Reading the interface of a minibinder designed against a YlxR domain

The starting design was a helical minibinder of 65 residues, modelled against a YlxR domain-containing protein from an Alphaproteobacteria bacterium.

Target: MTKELETRKCVISGEVLNKENLLRFVTLRDGTMLPDFNKKIDGRGFYVSNSKKLLQSLVEKHPFNKILHKKVEYAPNMPEIVEGILTKKGLDALNLARKAGDLVLGFEKVKELIIKGRAAFVIEATDAGADGRQKIAELSADLEKFTLYDTETLSTAFDRENTVYLAVKKGKMSDMVRLALKRYQTFLDI

Starting binder: FFIKLLSRAYESFKKSKNKKERRASLKEAKYIINLAPDYYGKGSEDAKEVKKMAKEILKKMKEAQ

Here is the predicted structure of the unmutated complex.
Amino acid sequence: MTKELETRKCVISGEVLNKENLLRFVTLRDGTMLPDFNKKIDGRGFYVSNSKKLLQSLVEKHPFNKILHKKVEYAPNMPEIVEGILTKKGLDALNLARKAGDLVLGFEKVKELIIKGRAAFVIEATDAGADGRQKIAELSADLEKFTLYDTETLSTAFDRENTVYLAVKKGKMSDMVRLALKRYQTFLDI
Amino acid sequence: FFIKLLSRAYESFKKSKNKKERRASLKEAKYIINLAPDYYGKGSEDAKEVKKMAKEILKKMKEAQ
């Protein structure tokens, strides 16, 4: 890490983590717990480790009232709410890169971008075929690769049939996209 | 989940005793409205329903201010 770390404590584990590995939540005045990943609500938020398994484990335990010393309503579907938000943020980031001209779609265009040394990272569908996986792995041994969405999800998001491979060009958009994708990847623990 | 939260924010707004509490309820309603489409997916039937309800509730809150 070459920049100043900003850390917070996970209220569940007590572990101090980089904020990039934490999810921010707030409570409404009636105690309802809501995700506030962009810090849109002023004041007293709290942080939980960015983990699907952890959030799922909390459905049964109901730990927040004791830990936070106040009424908290933790929705049984909070893990699904958080996953939906992180999924969409990743796809939205990729679409912004596309609009800026920083996203290439399709195996041949991705290959060309990698060979030219212009790819920041690659996105591969979770259901990509073995042959394509092997070819991309050989071309991109030193490149970061995200395997987070299936072909149907990617194709729908980009309104393009058989969207299995994408790459983000090196540049300003790549850092924003990488952050969104890493947050979702960390949530999934993969 | 979000439809229920929005309704609760509006009920809190109606029960508010001062402008500060009404503003707080309106702010929470706006936050809920902004979050819901990210969850339901743009263009889904649930997202359309939340959007319609949001317009109605915000209009009523604005008229009462």

All structures and outcomes described here were computed, with each predicted complex judged at its interface, and none was measured.

The binder lay with its first two helices across the target's strands, loops and one helix. At its tip, Phe1 rested on the target's Leu34, Ala75 and Ile81. From the first helix, Arg8 formed salt bridges to the target's Asp30 and Glu73 and a hydrogen bond to Thr32. The binder's Ser12, Ala24, Ser25 and Glu28 surrounded the target's Arg29. Along the second helix, Tyr31 sat among the target's Leu34, Asp36, Lys40 and Ile41, while the binder's Leu35, Asp38 and Tyr39 reached the target helix at Ile85, Lys88 and Ile81, respectively. Mutations below are all in the binder, and each variant was compared with the current lead, initially this design.

F1S+R8N+I32T came out behind in the prediction. The variant could not be placed on the target with confidence, so only the old contacts offer clues. Serine lacks the hydrophobic ring of Phe1, asparagine lacks the charge and reach of Arg8, and threonine adds polarity where Ile32 had grazed the target's Leu28 and Leu34. Any of these could have contributed.

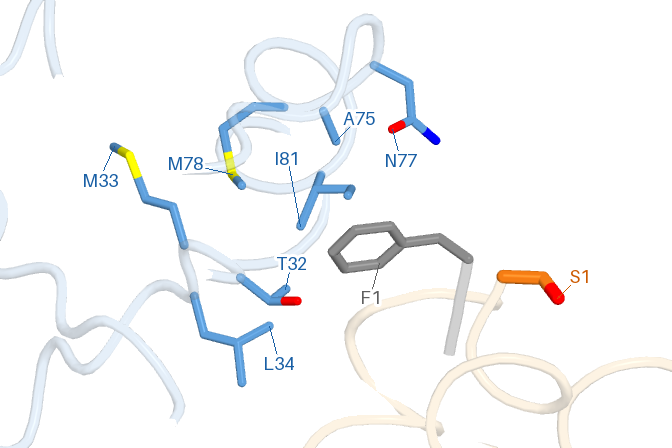
F1S, overlaid on the earlier pose near the target's Leu34, Ala75 and Ile81, with the old side chain gray, the new one orange and target residues blue. Dashes in these pictures mark polar contacts in a single prediction; the text follows the consensus of the predictions, so the two can differ.

E21K+Y31P+D38N was strongly disfavored by the calculation. No reliable pose emerged. Proline removed the Tyr31 ring, with its hydrogen bonds to the target's Pro35 and Asp36, and would probably distort the second helix. It is the likeliest cause, although E21K also put a positive charge near the target's Arg29 and D38N removed a negative one beside its Lys88.

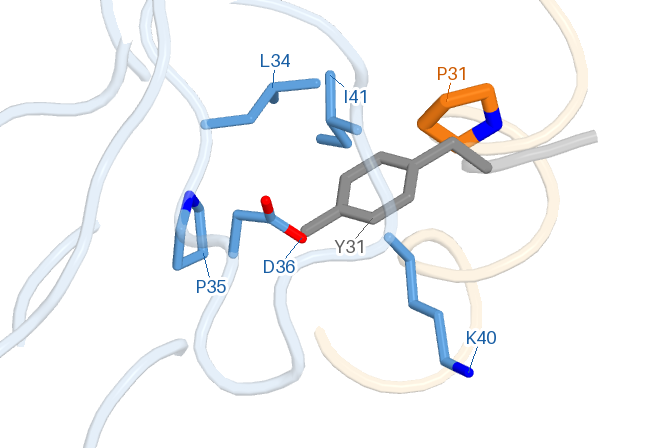
Y31P beside the target's Leu34, Pro35, Asp36, Lys40 and Ile41.

For N34S, the predicted effect was negative. Neither side chain made a lasting contact with the target, so local contacts do not explain this. Elsewhere, the binder's Phe1 traded the target's Leu34 and Ile81 for Tyr74, Ile32 settled against the target's Leu28, and Arg8 lost its hydrogen bond to the target's Thr32.

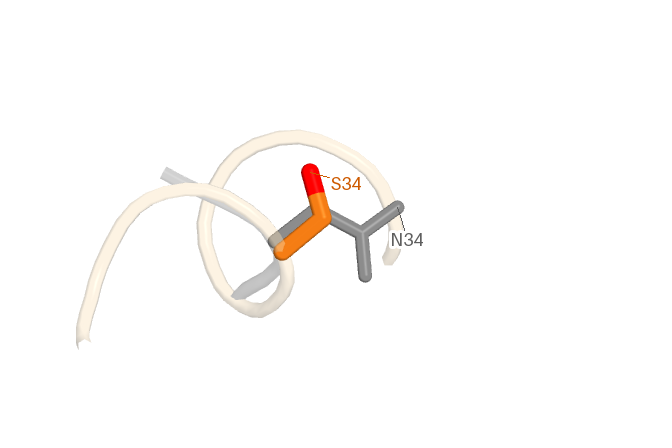
N34S, with the old binder overlaid on the new pose and no target residue close enough to draw.

E28D+Y31F+A54G came out ahead in the prediction and became the current lead. Without the hydroxyl, Phe31 made none of tyrosine's hydrogen bonds, but it kept the same neighbors and added the target's Val26, suggesting that this site mainly suits a hydrophobic ring. The shorter Asp28 gave up the salt bridge to the target's Arg29 while still bonding to its backbone, and the binder's Ser12, Ser16 and Glu21 gained contacts with that arginine. Position 54, in the third helix, stayed off the interface. The credit cannot be divided among these mutations.

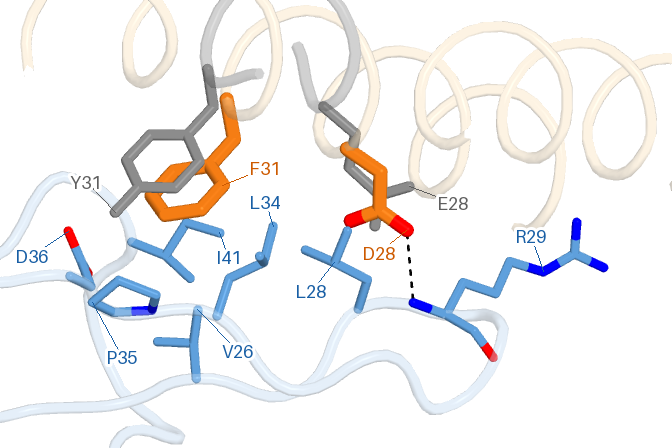
Y31F and E28D among the target's Val26, Leu28, Arg29, Leu34, Asp36 and Ile41.

The calculation favored F1M, which was carried forward. In the lead, Phe1 had touched the target's Ala75 and Ile81, whereas Met1 touched only Ile81. A flexible hydrophobic chain may fit this edge more easily than a rigid ring, but the contacts alone do not account for the gain.

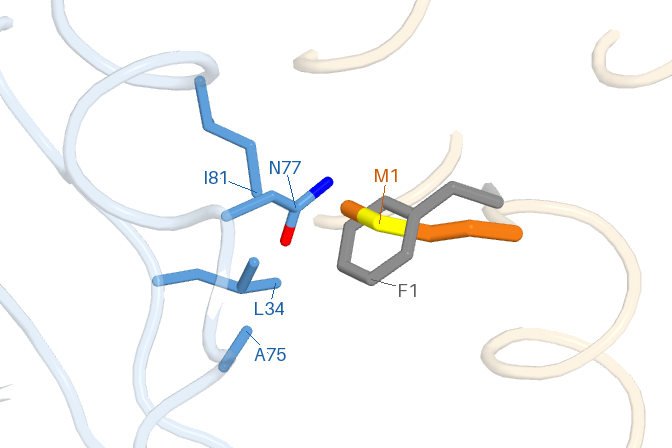
F1M near the target's Leu34, Ala75, Asn77 and Ile81.

R8Q+E21D fell far behind in the prediction. Asp21 preserved the salt bridge that Glu21 by then made with the target's Arg29. Gln8, however, only brushed the target's Asp30, losing arginine's salt bridges to Asp30 and Glu73 and its hydrogen bond to Thr32. The binder's Ser12 also lost its backbone bond to Arg29. A neutral amide facing an acidic patch seems the more probable cause.

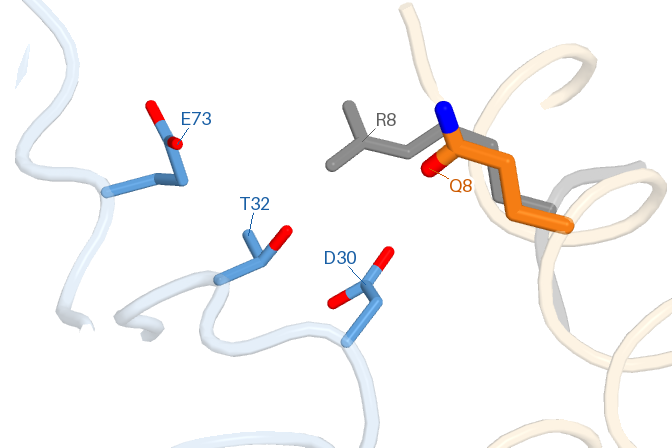
R8Q facing the target's Asp30, Thr32 and Glu73.

With D28R+D38P+G41S, the predicted effect was strongly negative. The pose became too uncertain to interpret. In the lead, Asp28 had paired with the target's Arg44 and bonded to the backbone of Arg29, so an arginine here would probably be repelled. Proline would also strain the helix where Asp38 had leaned on the target's Ile85. Gly41, in a loop, had only skimmed the target's Lys88.

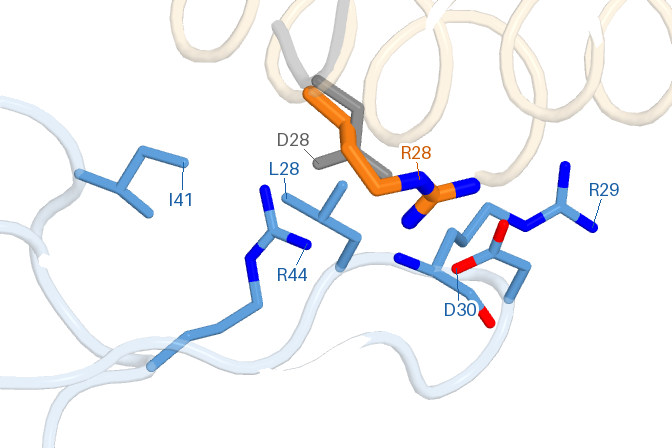
D28R, overlaid on the earlier pose, near the target's Leu28, Arg29, Ile41 and Arg44.

L5A+R8N+S25L was disfavored by the calculation. Ala5 was too small to reproduce leucine's packing against the target's Thr32 and Leu34. Asn8 hydrogen bonded to the target's Asp30 but could not replace the salt bridges, and Leu25 exchanged serine's hydrogen bond to the target's Arg29 for packing. Neighboring contacts rearranged too, with Met1 moving from the target's Ile81 to Thr32. A weakened grip by the first helix is a plausible reading.

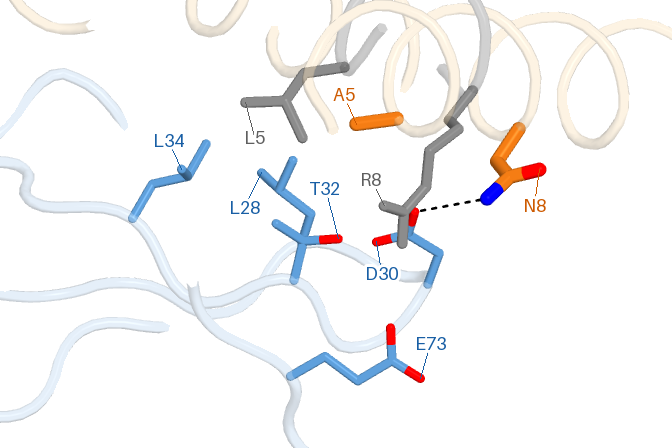
R8N and L5A near the target's Leu28, Asp30, Thr32, Leu34 and Glu73.

S12K left the prediction essentially unchanged and was not kept. Lys12 retained the backbone hydrogen bond to the target's Arg29 and laid its longer chain against Arg29 and Asp30, without forming a salt bridge. The binder's Arg8 meanwhile lost its bond to the target's Thr32, which may have offset the added packing.

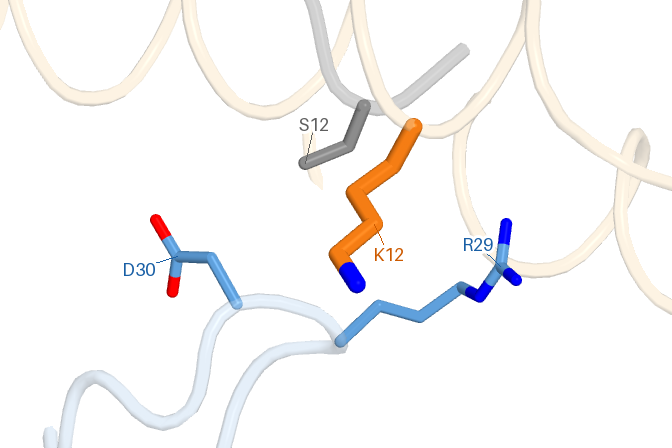
S12K alongside the target's Arg29 and Asp30.

R8M+E21Q+L35I came out well behind in the prediction. Met8 lay against the target's Asp30 but offered no charge to it or to Glu73. Gln21 hydrogen bonded to the target's Arg29 in place of a salt bridge. The branched Ile35 kept contact with the target's Leu34 but no longer reached Ile85. Each mutation gave something up, and the lost charge pairs probably weighed heavily.

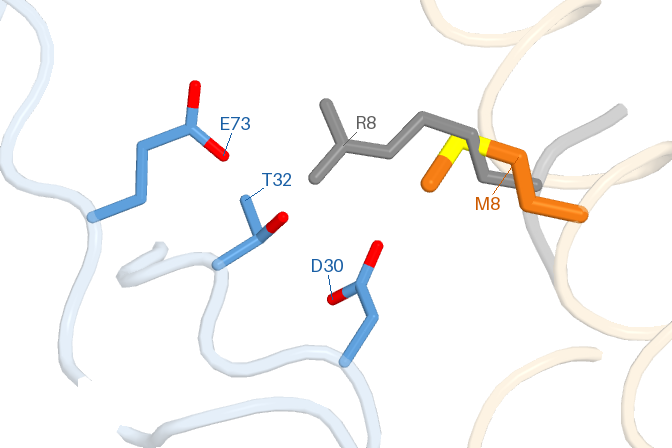
R8M facing the target's Asp30, Thr32 and Glu73.

The predicted effect of L35W was negative. Leucine had rested on the target's Leu34 and Ile85. Tryptophan kept Ile85, reached Pro35 and Ile81, and hydrogen bonded to the Pro35 backbone, but left Leu34. Touching more of the target did not help, perhaps because leucine's shape fits better between the strand and the helix.

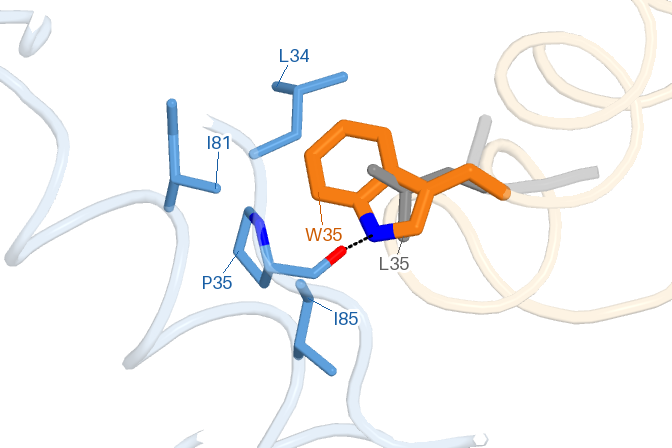
L35W among the target's Leu34, Pro35, Ile81 and Ile85.

S12M+D38E was favored by the calculation and took over as the current lead. Met12 kept the backbone bond to the target's Arg29 and added packing against Arg29 and Asp30. Glu38 stayed on the target's Ile85 and, being longer than aspartate, reached Lys89 to form a salt bridge. Since similar packing by Lys12 had brought no gain, the new charge pair is an attractive explanation, though neither mutation was tested alone.

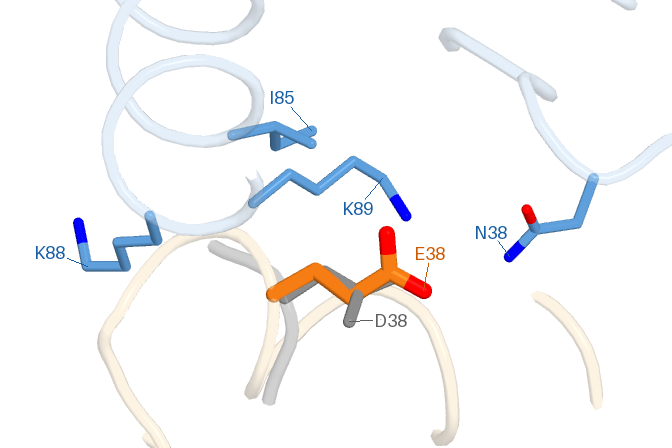
D38E near the target's Asn38, Ile85, Lys88 and Lys89.

L5F+I32P+E38K was heavily disfavored by the calculation. It yielded no trustworthy placement. Proline would interrupt the second helix where Ile32 had contacted the target's Leu28, and Lys38 would face the target's Lys89 with a like charge. Phe5 might also have crowded the space that leucine filled against the target's Thr32 and Leu34.

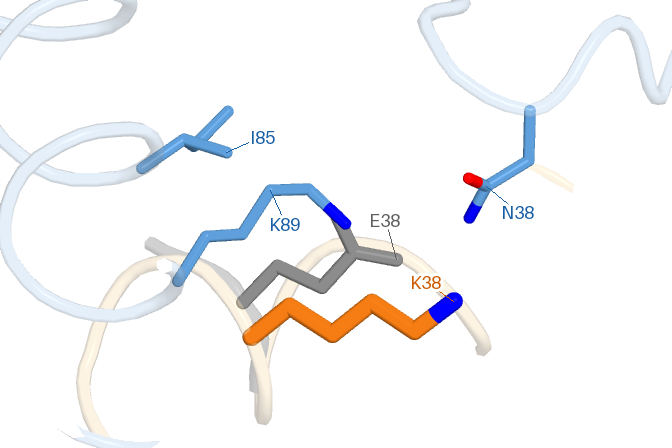
E38K, overlaid on the earlier pose, near the target's Asn38, Ile85 and Lys89.

R8V+F13L came out behind in the prediction. Neither new side chain held a contact with the target. Phe13 had only grazed the target's Arg29, whereas Arg8 had engaged its Asp30, Glu73 and Thr32, so the short, uncharged valine was probably the larger loss.

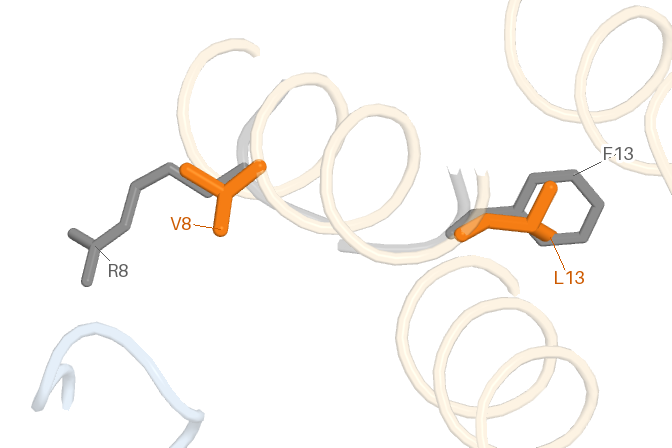
R8V and F13L, with the old binder overlaid on the new pose and no target residue close enough to draw.

For R8K+D28E+I32R, the predicted effect was large and negative. Although Lys8 and Glu28 preserved their charges, both lost their hold on the target. Arg32 left the target's Leu28 and took up Asp30 and Thr32, former partners of Arg8, while the binder's Leu5, Met12 and Ser16 lost contacts. Glutamate had engaged the target from position 28 in the starting design, so this looks more like a displaced interface than a simple misfit there.

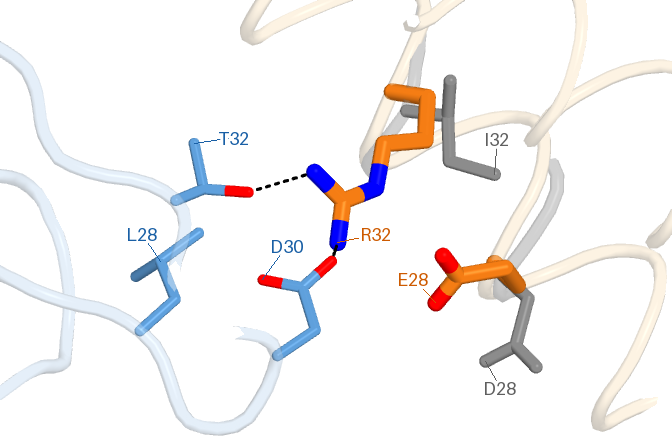
D28E and I32R, with the old binder overlaid on the new pose, near the target's Leu28, Asp30 and Thr32.

S25L+P37R+K51E came out ahead in the prediction and became the current lead. Leu25 rested against the target's Arg29, which lost its hydrogen bonds to the binder's Ser25, Met12, Ser16 and Glu21. Positions 37 and 51 made no lasting target contact, but removing proline may have regularized the second helix: nearby, Glu38 gained a hydrogen bond to the target's Asn38 and Tyr39 reached its Ile85. S25L had also appeared in a disfavored variant, so its own contribution remained uncertain.

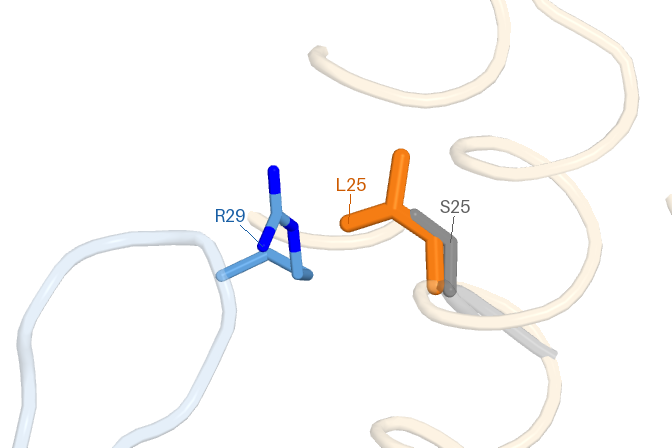
S25L beside the target's Arg29.

N18D+N34S made no appreciable difference to the prediction, and the lead stood. Position 18 lay in a loop without steady target contact. Ser34 gained a hydrogen bond to the target's Lys40 and the binder's Glu21 paired with Arg29, but Glu38 and Tyr39 slipped off the target's Ile85. These changes may have cancelled out. As before, the variant with Ser34 offered no advantage.

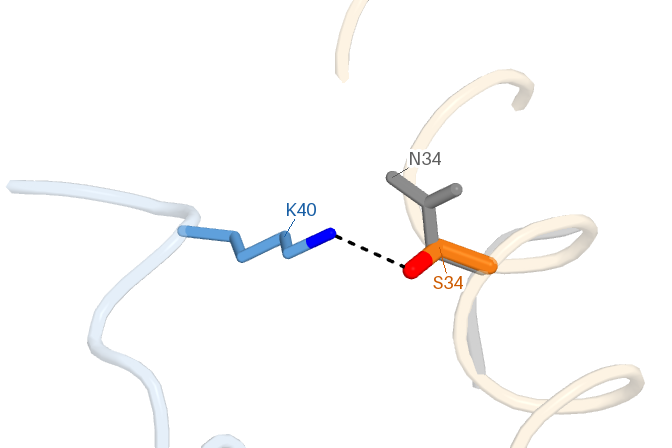
N34S beside the target's Lys40.

The best design overall therefore carried F1M+S12M+S25L+E28D+Y31F+P37R+D38E+K51E+A54G. It came out far ahead of the start in the prediction, with a confidently modelled interface.

Final binder: MFIKLLSRAYEMFKKSKNKKERRALLKDAKFIINLAREYYGKGSEDAKEVEKMGKEILKKMKEAQ

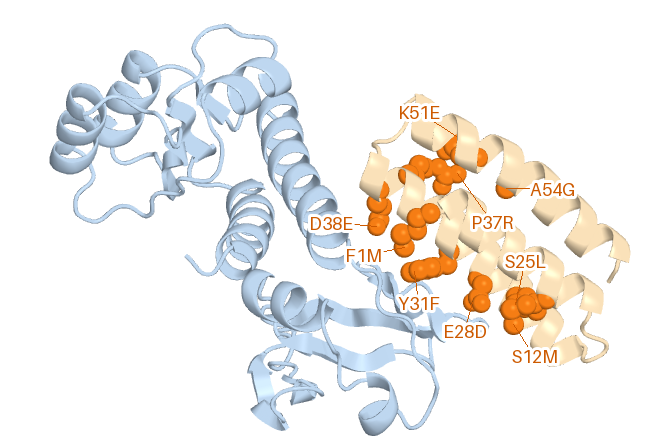
The final complex, with the target pale blue, the binder pale orange and side chains that differ from the start shown as orange spheres.

Against this target, the predictions favor a hydrophobic center flanked by well-placed charges. The center is the binder's Phe31, set among the target's Val26, Leu28, Leu34 and Ile41 and supported by Leu5, Ile32 and Leu35. The binder's Met1 and Tyr39 extend that surface toward the target's Ile81. The target's Asp30 and Glu73 appear to want arginine at binder position 8: every variant that replaced it fell behind, though always alongside other mutations. Acidic side chains suit positions 28 and 38, with Asp28 meeting the target's Arg44 and the Arg29 backbone, and Glu38 finishing against its Asn38 and Ile85, near Lys89. The target's Arg29 can be enclosed by nonpolar side chains, here the binder's Met12, Ala24 and Leu25.

The predictions argue against proline within the second helix, positive charge at positions 28 or 38, and a bulky ring at position 35. They also suggest caution in shrinking Leu5 or making Ile32 polar, although among these warnings only the ring at position 35 was tested by itself.